Biochemist: The starting design is a nanobody against a bacterial nucleotidyltransferase. How does it sit?

Target: MKIHIDKKALAEFCRRHRIRKLAFFGSVLRDDFGPASDVDVLVEFESGARVGLIRLAGIENELSELLGRKVDLNTPGCLSPYFRDEVLREAEVVHEQA

Starting nanobody: EVQLVESGGGLVQAGGSLRLSCAASGFIFRIKEMTWYRQAPGKEREWVAAILSSGYAGYADSVKGRFTISRDNSKNTVYLQMNSLKPEDTAVYYCNVMEDYDADGVREYWGQGTQVTVSS

Folding the sequences together gives this model.
């Protein structure tokens, strides 16, 4: 992981937004992560959490503030099947509810 | 109404290059994934490459190292730079855009396609 994560703050953020699982993928996990790189994030919301597009954008902005980097927030349902499989294989989970 | 306009196809000799582009117009709140597919005569449509708004990109094994996908978020435009073209790259290339609908799904839009023909 090429950024520092306050795990306690991240867990609290996930609880507030009903996020069951949060993972990083892309360049933040690799040596090509640079000062201008976005942070690719994959989230799964709790069952029954209805999250619309405006709220997704707000959650993305809040996570960006928490991490101090621009976040590109994604969900499995919003990725094409071929891309989803590759992302899930690569992703590093940093928060998951029991 | 969302419209996708592809361009850049044509006839090229093996070993040559082409650059495809696809511009999305109309009201689109949030485009996350833009994708190129292709379909050769008598074959099923094949995923070629995709790119997220962050620039994170993926490629089919058959084109990896030869094709490069890129996008300009300010123009809602995706590009496919195709180098070292082979006759087996001959197909109609389709642009696909996925607009986030909510956390659970997307709305898909398709272009009409652009023909790429690679002669030996």
């Amino acid at each position: 992981m090429k950024i520092h994560i306050d795990k306690k703050a991240l867990a609290e953020f996930c609880r507030r937004h009903r996020i069951r699982k949060l993972a990083f993928f892309g360049s933040v996990l690799r040596d090509d992560f640079g000062p201008a790189s976005d942070v690719d994030v994959l989230v799964e919301f709790e069952s029954g959490a209805r999250v619309g597009l405006i709220r997704l954008a707000g959650i993305e902005n809040e996570l960006s503030e928490l991490l101090g980097r621009k976040v590109d927030l994604n969900t499995p349902g919003c990725l094409s099947p071929y891309f989803r499989d590759e992302v899930l294989r690569e992703a590093e989970v940093v928060h998951e509810q029991a | 109404e969302v419209q996708l306009v592809e361009s850049g196809g044509g006839l090229v000799q093996a070993g040559g290059s082409l650059r495809l582009s696809c511009a999305a117009s109309g009201f689109i709140f949030r485009i996350k994934e833009m994708t190129w597919y292709r379909q050769a005569p008598g074959k099923e449509r094949e995923w070629v490459a995709a790119i997220l708004s962050s620039g994170y990109a993926g490629y089919a094994d058959s084109v990896k190292g030869r094709f490069t996908i890129s996008r300009d978020n300010s123009k809602n435009t995706v590009y496919l730079q195709m180098n070292s073209l082979k006759p087996e790259d001959t197909a109609v290339y389709y642009c696909n855009v996925m607009e986030d609908y909510d956390a659970d799904g997307v709305r898909e839009y398709w272009g009409q396609g652009t023909q790429v023909t690679v002669s030996s």

Structural biologist: Every structure and binding outcome here comes from prediction, not measurement. Numbering runs sequentially along each chain, without an antibody scheme.

In CDR1, binder F29 and R30 rest against target L53. Binder R30 and K32 form salt bridges with target E60, K32 also pairs with target D72, and E33 hydrogen-bonds to target S80. In CDR2, L52 and Y56 cover a hydrophobic patch around target F25 and F83, while S54 hydrogen-bonds to target D40 and D72. In CDR3, A103 pairs backbone to backbone with target V51.

Biochemist: What happens with R30→S, L52→S and Y56→Q?

Structural biologist: The modelled interface deteriorates sharply, and no reliable pose emerges. Smaller polar side chains presumably cannot replace the salt bridge to target E60 or the cover over F25 and F83, though the substitutions' effects cannot be separated.

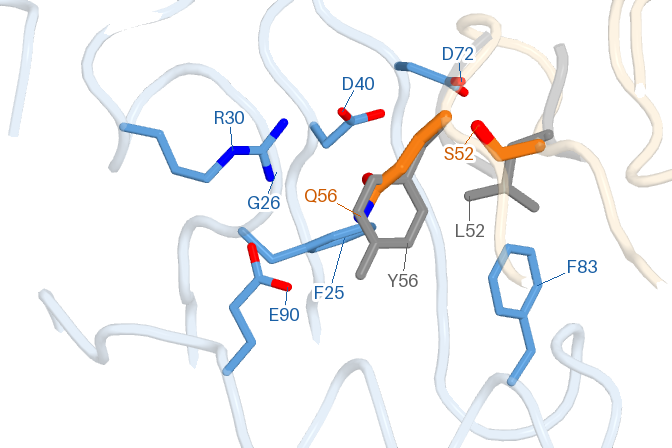
Y56→Q and L52→S overlaid on the earlier pose near target F25, F83 and E90, with old side chains gray, new ones orange and target residues blue. Only one of the repeated predictions is pictured each time, with dashes for its possible hydrogen bonds; the text follows the consensus of the predictions, so the two can differ.

Biochemist: And K32→Q with D100→R in CDR3?

Structural biologist: The modelled interface improves, making this the running best. Q32 trades lysine's salt bridges for a hydrogen bond to target N74 and packing against C78. Where D100 only grazed the target, R100 lies along its L53, L56 and C78 and bonds to its L73 backbone. Arginine's long stem and polar tip plausibly suit that surface. Binder D104 also gains hydrogen bonds to target T75 and G77.

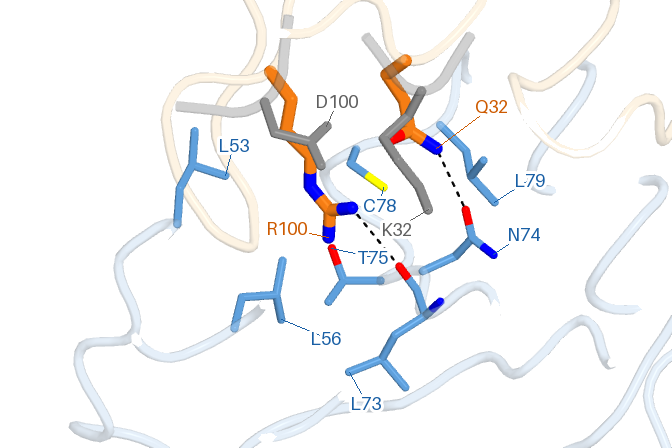
K32→Q and D100→R among target L53, L56, L73, N74 and C78.

Biochemist: From there, R100→Y, Y101→N and V106→F, all in CDR3?

Structural biologist: The modelled interface deteriorates. Y100 keeps target L53 and L56 but bonds to the target backbone at V51 instead of L73, and N101 makes no lasting contact. Neither Y100 nor F106 retains the packing against target C78, which may contribute.

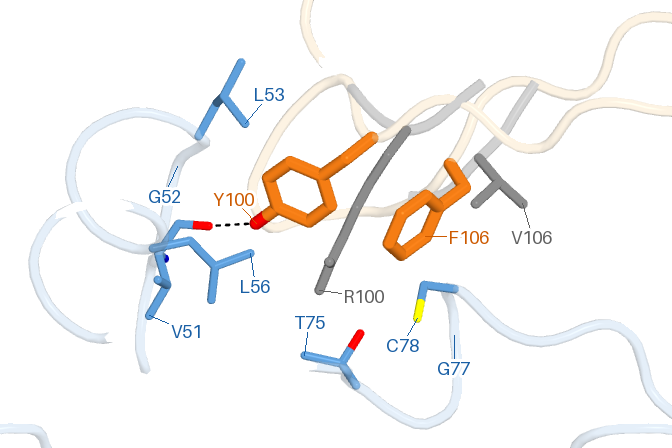
R100→Y and V106→F near target V51, L53, G77 and C78.

Biochemist: What about I51→V in CDR2 and M98→A in CDR3?

Structural biologist: Together they improve the modelled interface, and both carry forward. The contacts don't explain why: binder position 51 has no steady contact either way, A98 gives up methionine's packing against target S80, and binder D104 loses target G77.

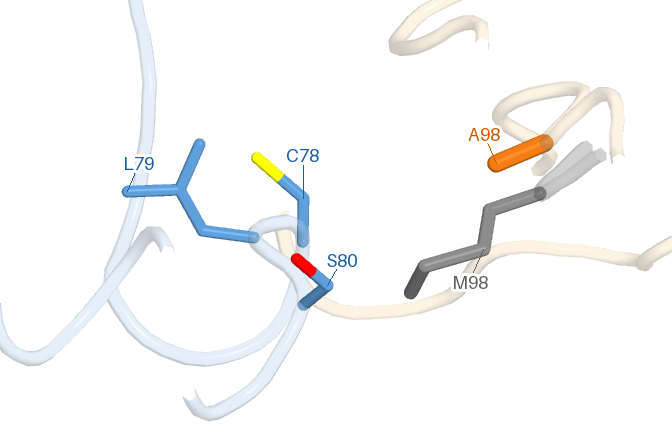
M98→A beside target C78, L79 and S80.

Biochemist: And V51→I, S53→I and G105→S?

Structural biologist: The modelled interface is essentially unchanged, so the running best stands. The new side chains only brush the target: I51 at F83, I53 at D72 as serine did, and CDR3's S105 at G77 and C78.

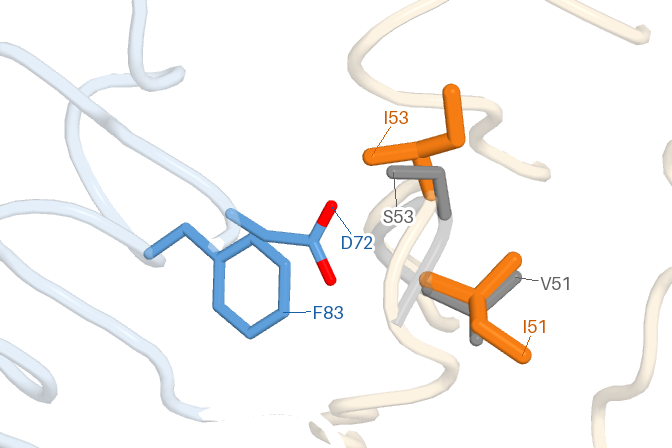
S53→I and V51→I near target D72 and F83.

Biochemist: How do R30→P and Y56→L fare?

Structural biologist: With this pair the modelled interface deteriorates. Proline loses the salt bridge to target E60. Leucine still covers target F25, G26 and F83, but misses V87 and lacks a hydroxyl for E90. Either loss could matter.

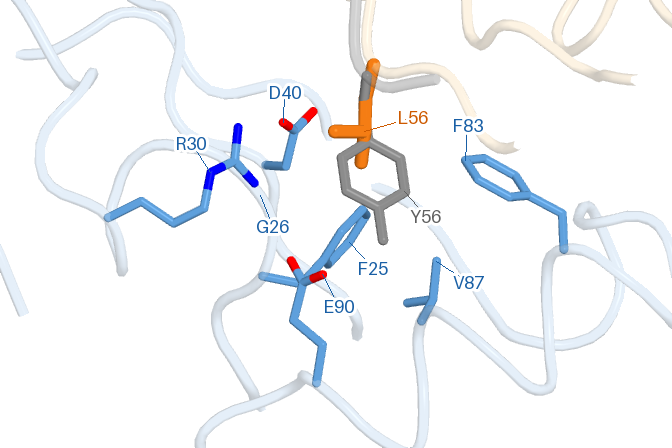
Y56→L against target F25, F83, V87 and E90.

Biochemist: What about R30→N with Y101→L?

Structural biologist: The modelled interface holds about level, and neither is kept. Position 101 still just grazes target L53. Asparagine also loses the bridge to target E60, suggesting that it is dispensable and that the previous variant suffered from losing tyrosine or introducing proline.

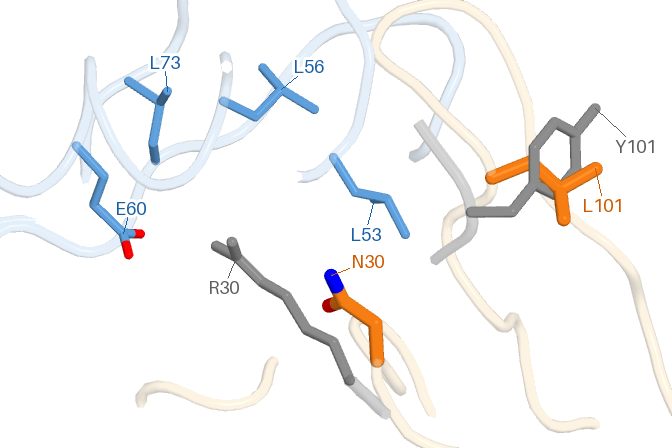
R30→N and Y101→L near target L53 and E60.

Biochemist: And R30→F with S54→F?

Structural biologist: The modelled interface deteriorates severely. F30 finds no stable contact. F54 lies against target D38, K70 and D72, without serine's hydrogen bond to D40. A bulky nonpolar ring probably suits this charged patch poorly.

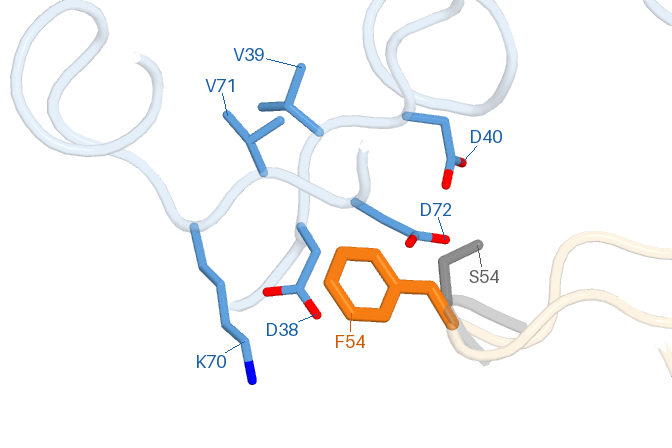
S54→F among target D38, D40, K70 and D72.

Biochemist: What follows from S54→D, A57→G and Y101→N?

Structural biologist: A large deterioration of the modelled interface. D54 puts a negative charge beside target D38, D40 and D72, so repulsion is a likely cause. Binder L52 and Y56 also lose some packing. Position 57 still skims target F83, while N101 settles against target L53.

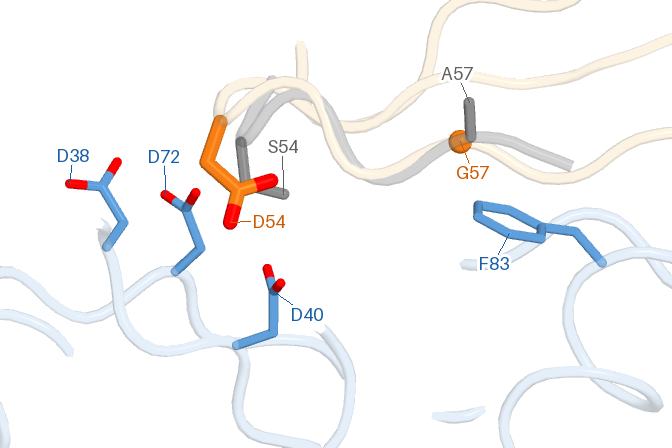
S54→D and A57→G near target D38, D40, D72 and F83.

Biochemist: And S53→T with V106→S?

Structural biologist: The modelled interface deteriorates. T53, like serine, hardly meets target D72, but S106 loses valine's packing against target C78. Binder Q32 and R100 lose packing too, so valine may help seat this region.

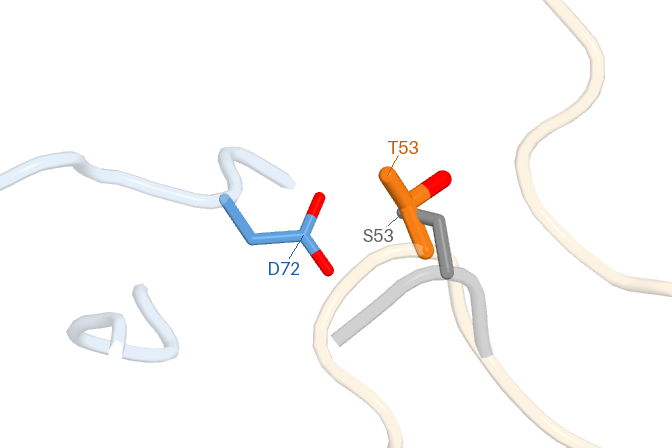
S53→T beside target D72.

Biochemist: How about Y56→Q, Y101→V and D104→H?

Structural biologist: Here the modelled interface deteriorates as well. Glutamine only skims the patch that tyrosine covered and loses the hydrogen bond to target E90, while histidine loses the one to target T75. Position 101 stays peripheral, so those losses seem the likelier causes.

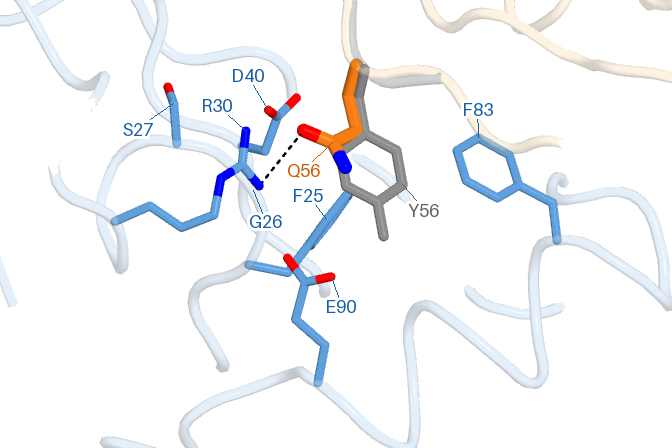
Y56→Q near target F25, G26, F83 and E90.

Biochemist: And F29→Q, V51→I and S53→I?

Structural biologist: The modelled interface improves, and this variant becomes the running best. F29 has no steady contact by this stage, and Q29 merely brushes target L53. The isoleucines lightly touch target F83 and D72, so contacts offer little explanation. Both isoleucines made no difference alongside G105→S, which hints at Q29 without isolating it.

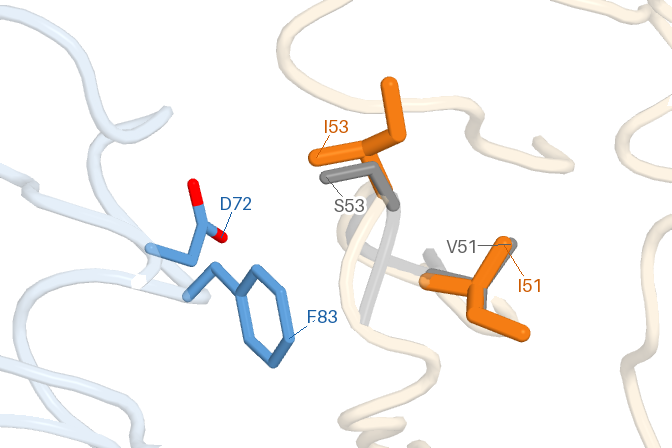
S53→I and V51→I beside target D72 and F83.

Biochemist: What do Q32→D and S54→G do?

Structural biologist: They make the modelled interface deteriorate sharply. D32 loses the hydrogen bond to target N74 and most contact with C78, and glycine has no hydroxyl for target D40. Removing polar anchors from both loops probably accounts for it.

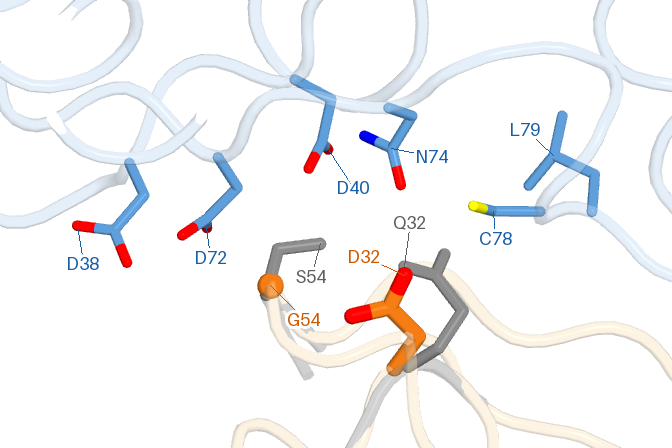
S54→G and Q32→D near target D40, D72, N74 and C78.

Biochemist: And L52→I, S54→D and D104→N?

Structural biologist: Again the modelled interface deteriorates greatly. Isoleucine keeps target F25 and F83 but misses L79. D54 loses the bond to target D40 and N104 the bond to target T75. Aspartate near the acidic patch remains a suspect.

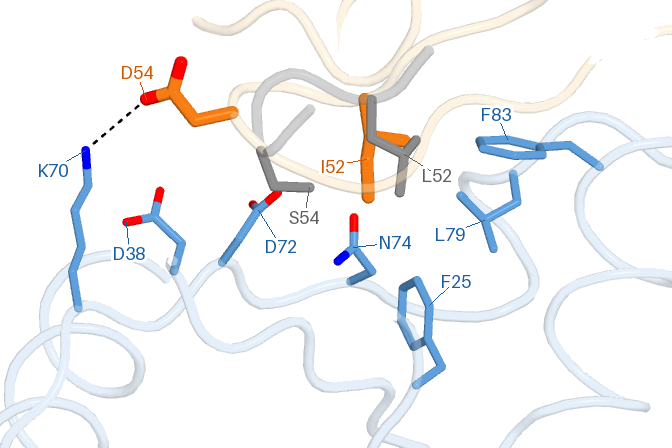
L52→I and S54→D among target F25, D38, D72, L79 and F83.

Biochemist: What about Q32→V, E33→L and I51→D?

Structural biologist: The modelled interface deteriorates drastically, leaving no trustworthy pose to inspect. Valine and leucine cannot make the side-chain hydrogen bonds to target N74 and S80, and aspartate at binder position 51, probably facing inward, might disturb the nanobody's core.

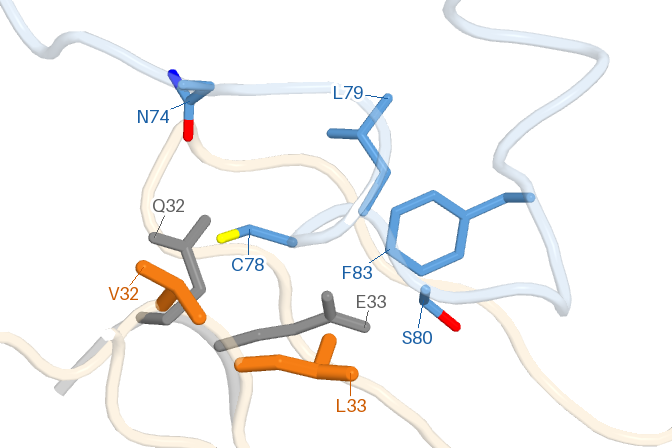
E33→L and Q32→V with target N74, C78, S80 and F83.

Biochemist: And L52→W with Y101→I?

Structural biologist: The deterioration of the modelled interface is large. Tryptophan keeps leucine's partners and adds target N74, I101 remains marginal, and binder Y56 loses packing against target E90. The ring may crowd the site, but the contacts hardly explain so big a drop.

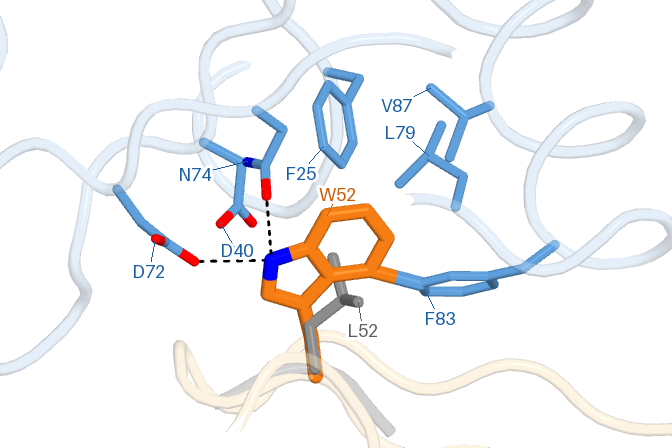
L52→W among target F25, N74, L79 and F83.

Biochemist: How do L52→T and R100→Y fare?

Structural biologist: The modelled interface deteriorates steeply. This time Y100 preserves arginine's contacts, whereas T52 loses target F25 and L79, keeping only F83. That points toward threonine being too short and polar for the patch.

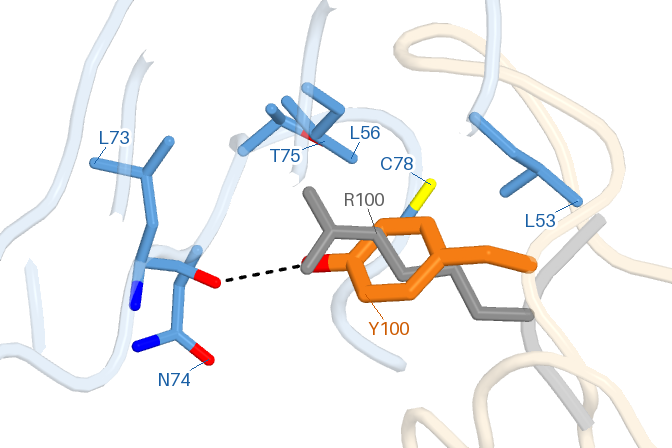
R100→Y against target L53, L56, L73 and C78.

Biochemist: And L52→I, Y56→Q and Y59→S, all in CDR2?

Structural biologist: The modelled interface deteriorates. I52 again misses target L79. Q56 keeps target G26 and bonds to D40, but abandons tyrosine's other packing, and binder A50 loses target F83. Position 59 grazes target E86 either way. Thinner hydrophobic cover is the probable cost.

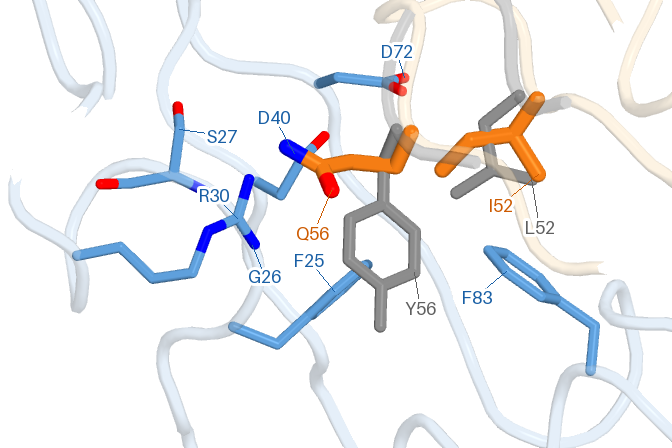
Y56→Q and L52→I near target F25, G26, D40 and F83.

Biochemist: Which design is best overall?

Structural biologist: The one carrying F29→Q, K32→Q, S53→I, M98→A and D100→R, with position 51 back to isoleucine. Its modelled interface improves greatly on the start and is confidently predicted.

Final nanobody: EVQLVESGGGLVQAGGSLRLSCAASGFIQRIQEMTWYRQAPGKEREWVAAILISGYAGYADSVKGRFTISRDNSKNTVYLQMNSLKPEDTAVYYCNVAERYDADGVREYWGQGTQVTVSS

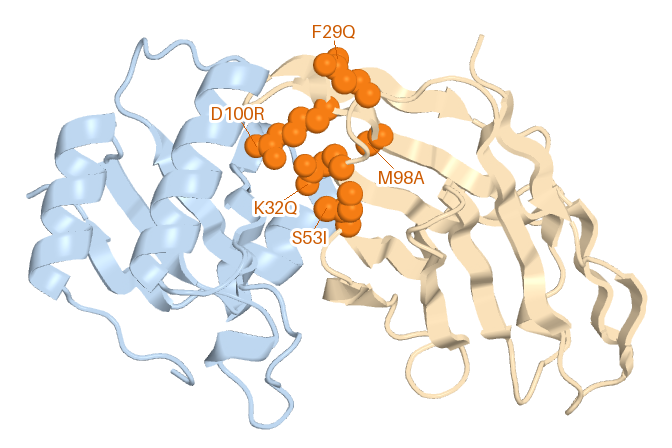
The final complex, with the target pale blue, the binder pale orange and side chains differing from the start as orange spheres.

Biochemist: So what does this target want from a binder?

Structural biologist: The substitutions come in groups, so individual preferences are inferences. The predictions favor hydrophobic cover over target F25 and F83: leucine at binder position 52, which also reaches target L79, and tyrosine at 56, whose hydroxyl can meet target E90. Around that, they favor hydrogen bonds from small, neutral S54 to target D40, from Q32 to target N74 and from E33 to target S80.

In CDR3, they favor a long R100 across target L53 and L56, A103 against the target's V51 backbone, D104 bonded to target T75, and a compact nonpolar V106 on target C78. Binder positions 30 and 101 appear more tolerant.

They disfavor aspartate, phenylalanine or glycine at binder position 54, reshaping L52, removing the Y56 ring, and stripping the hydrogen bonds from positions 32 and 33.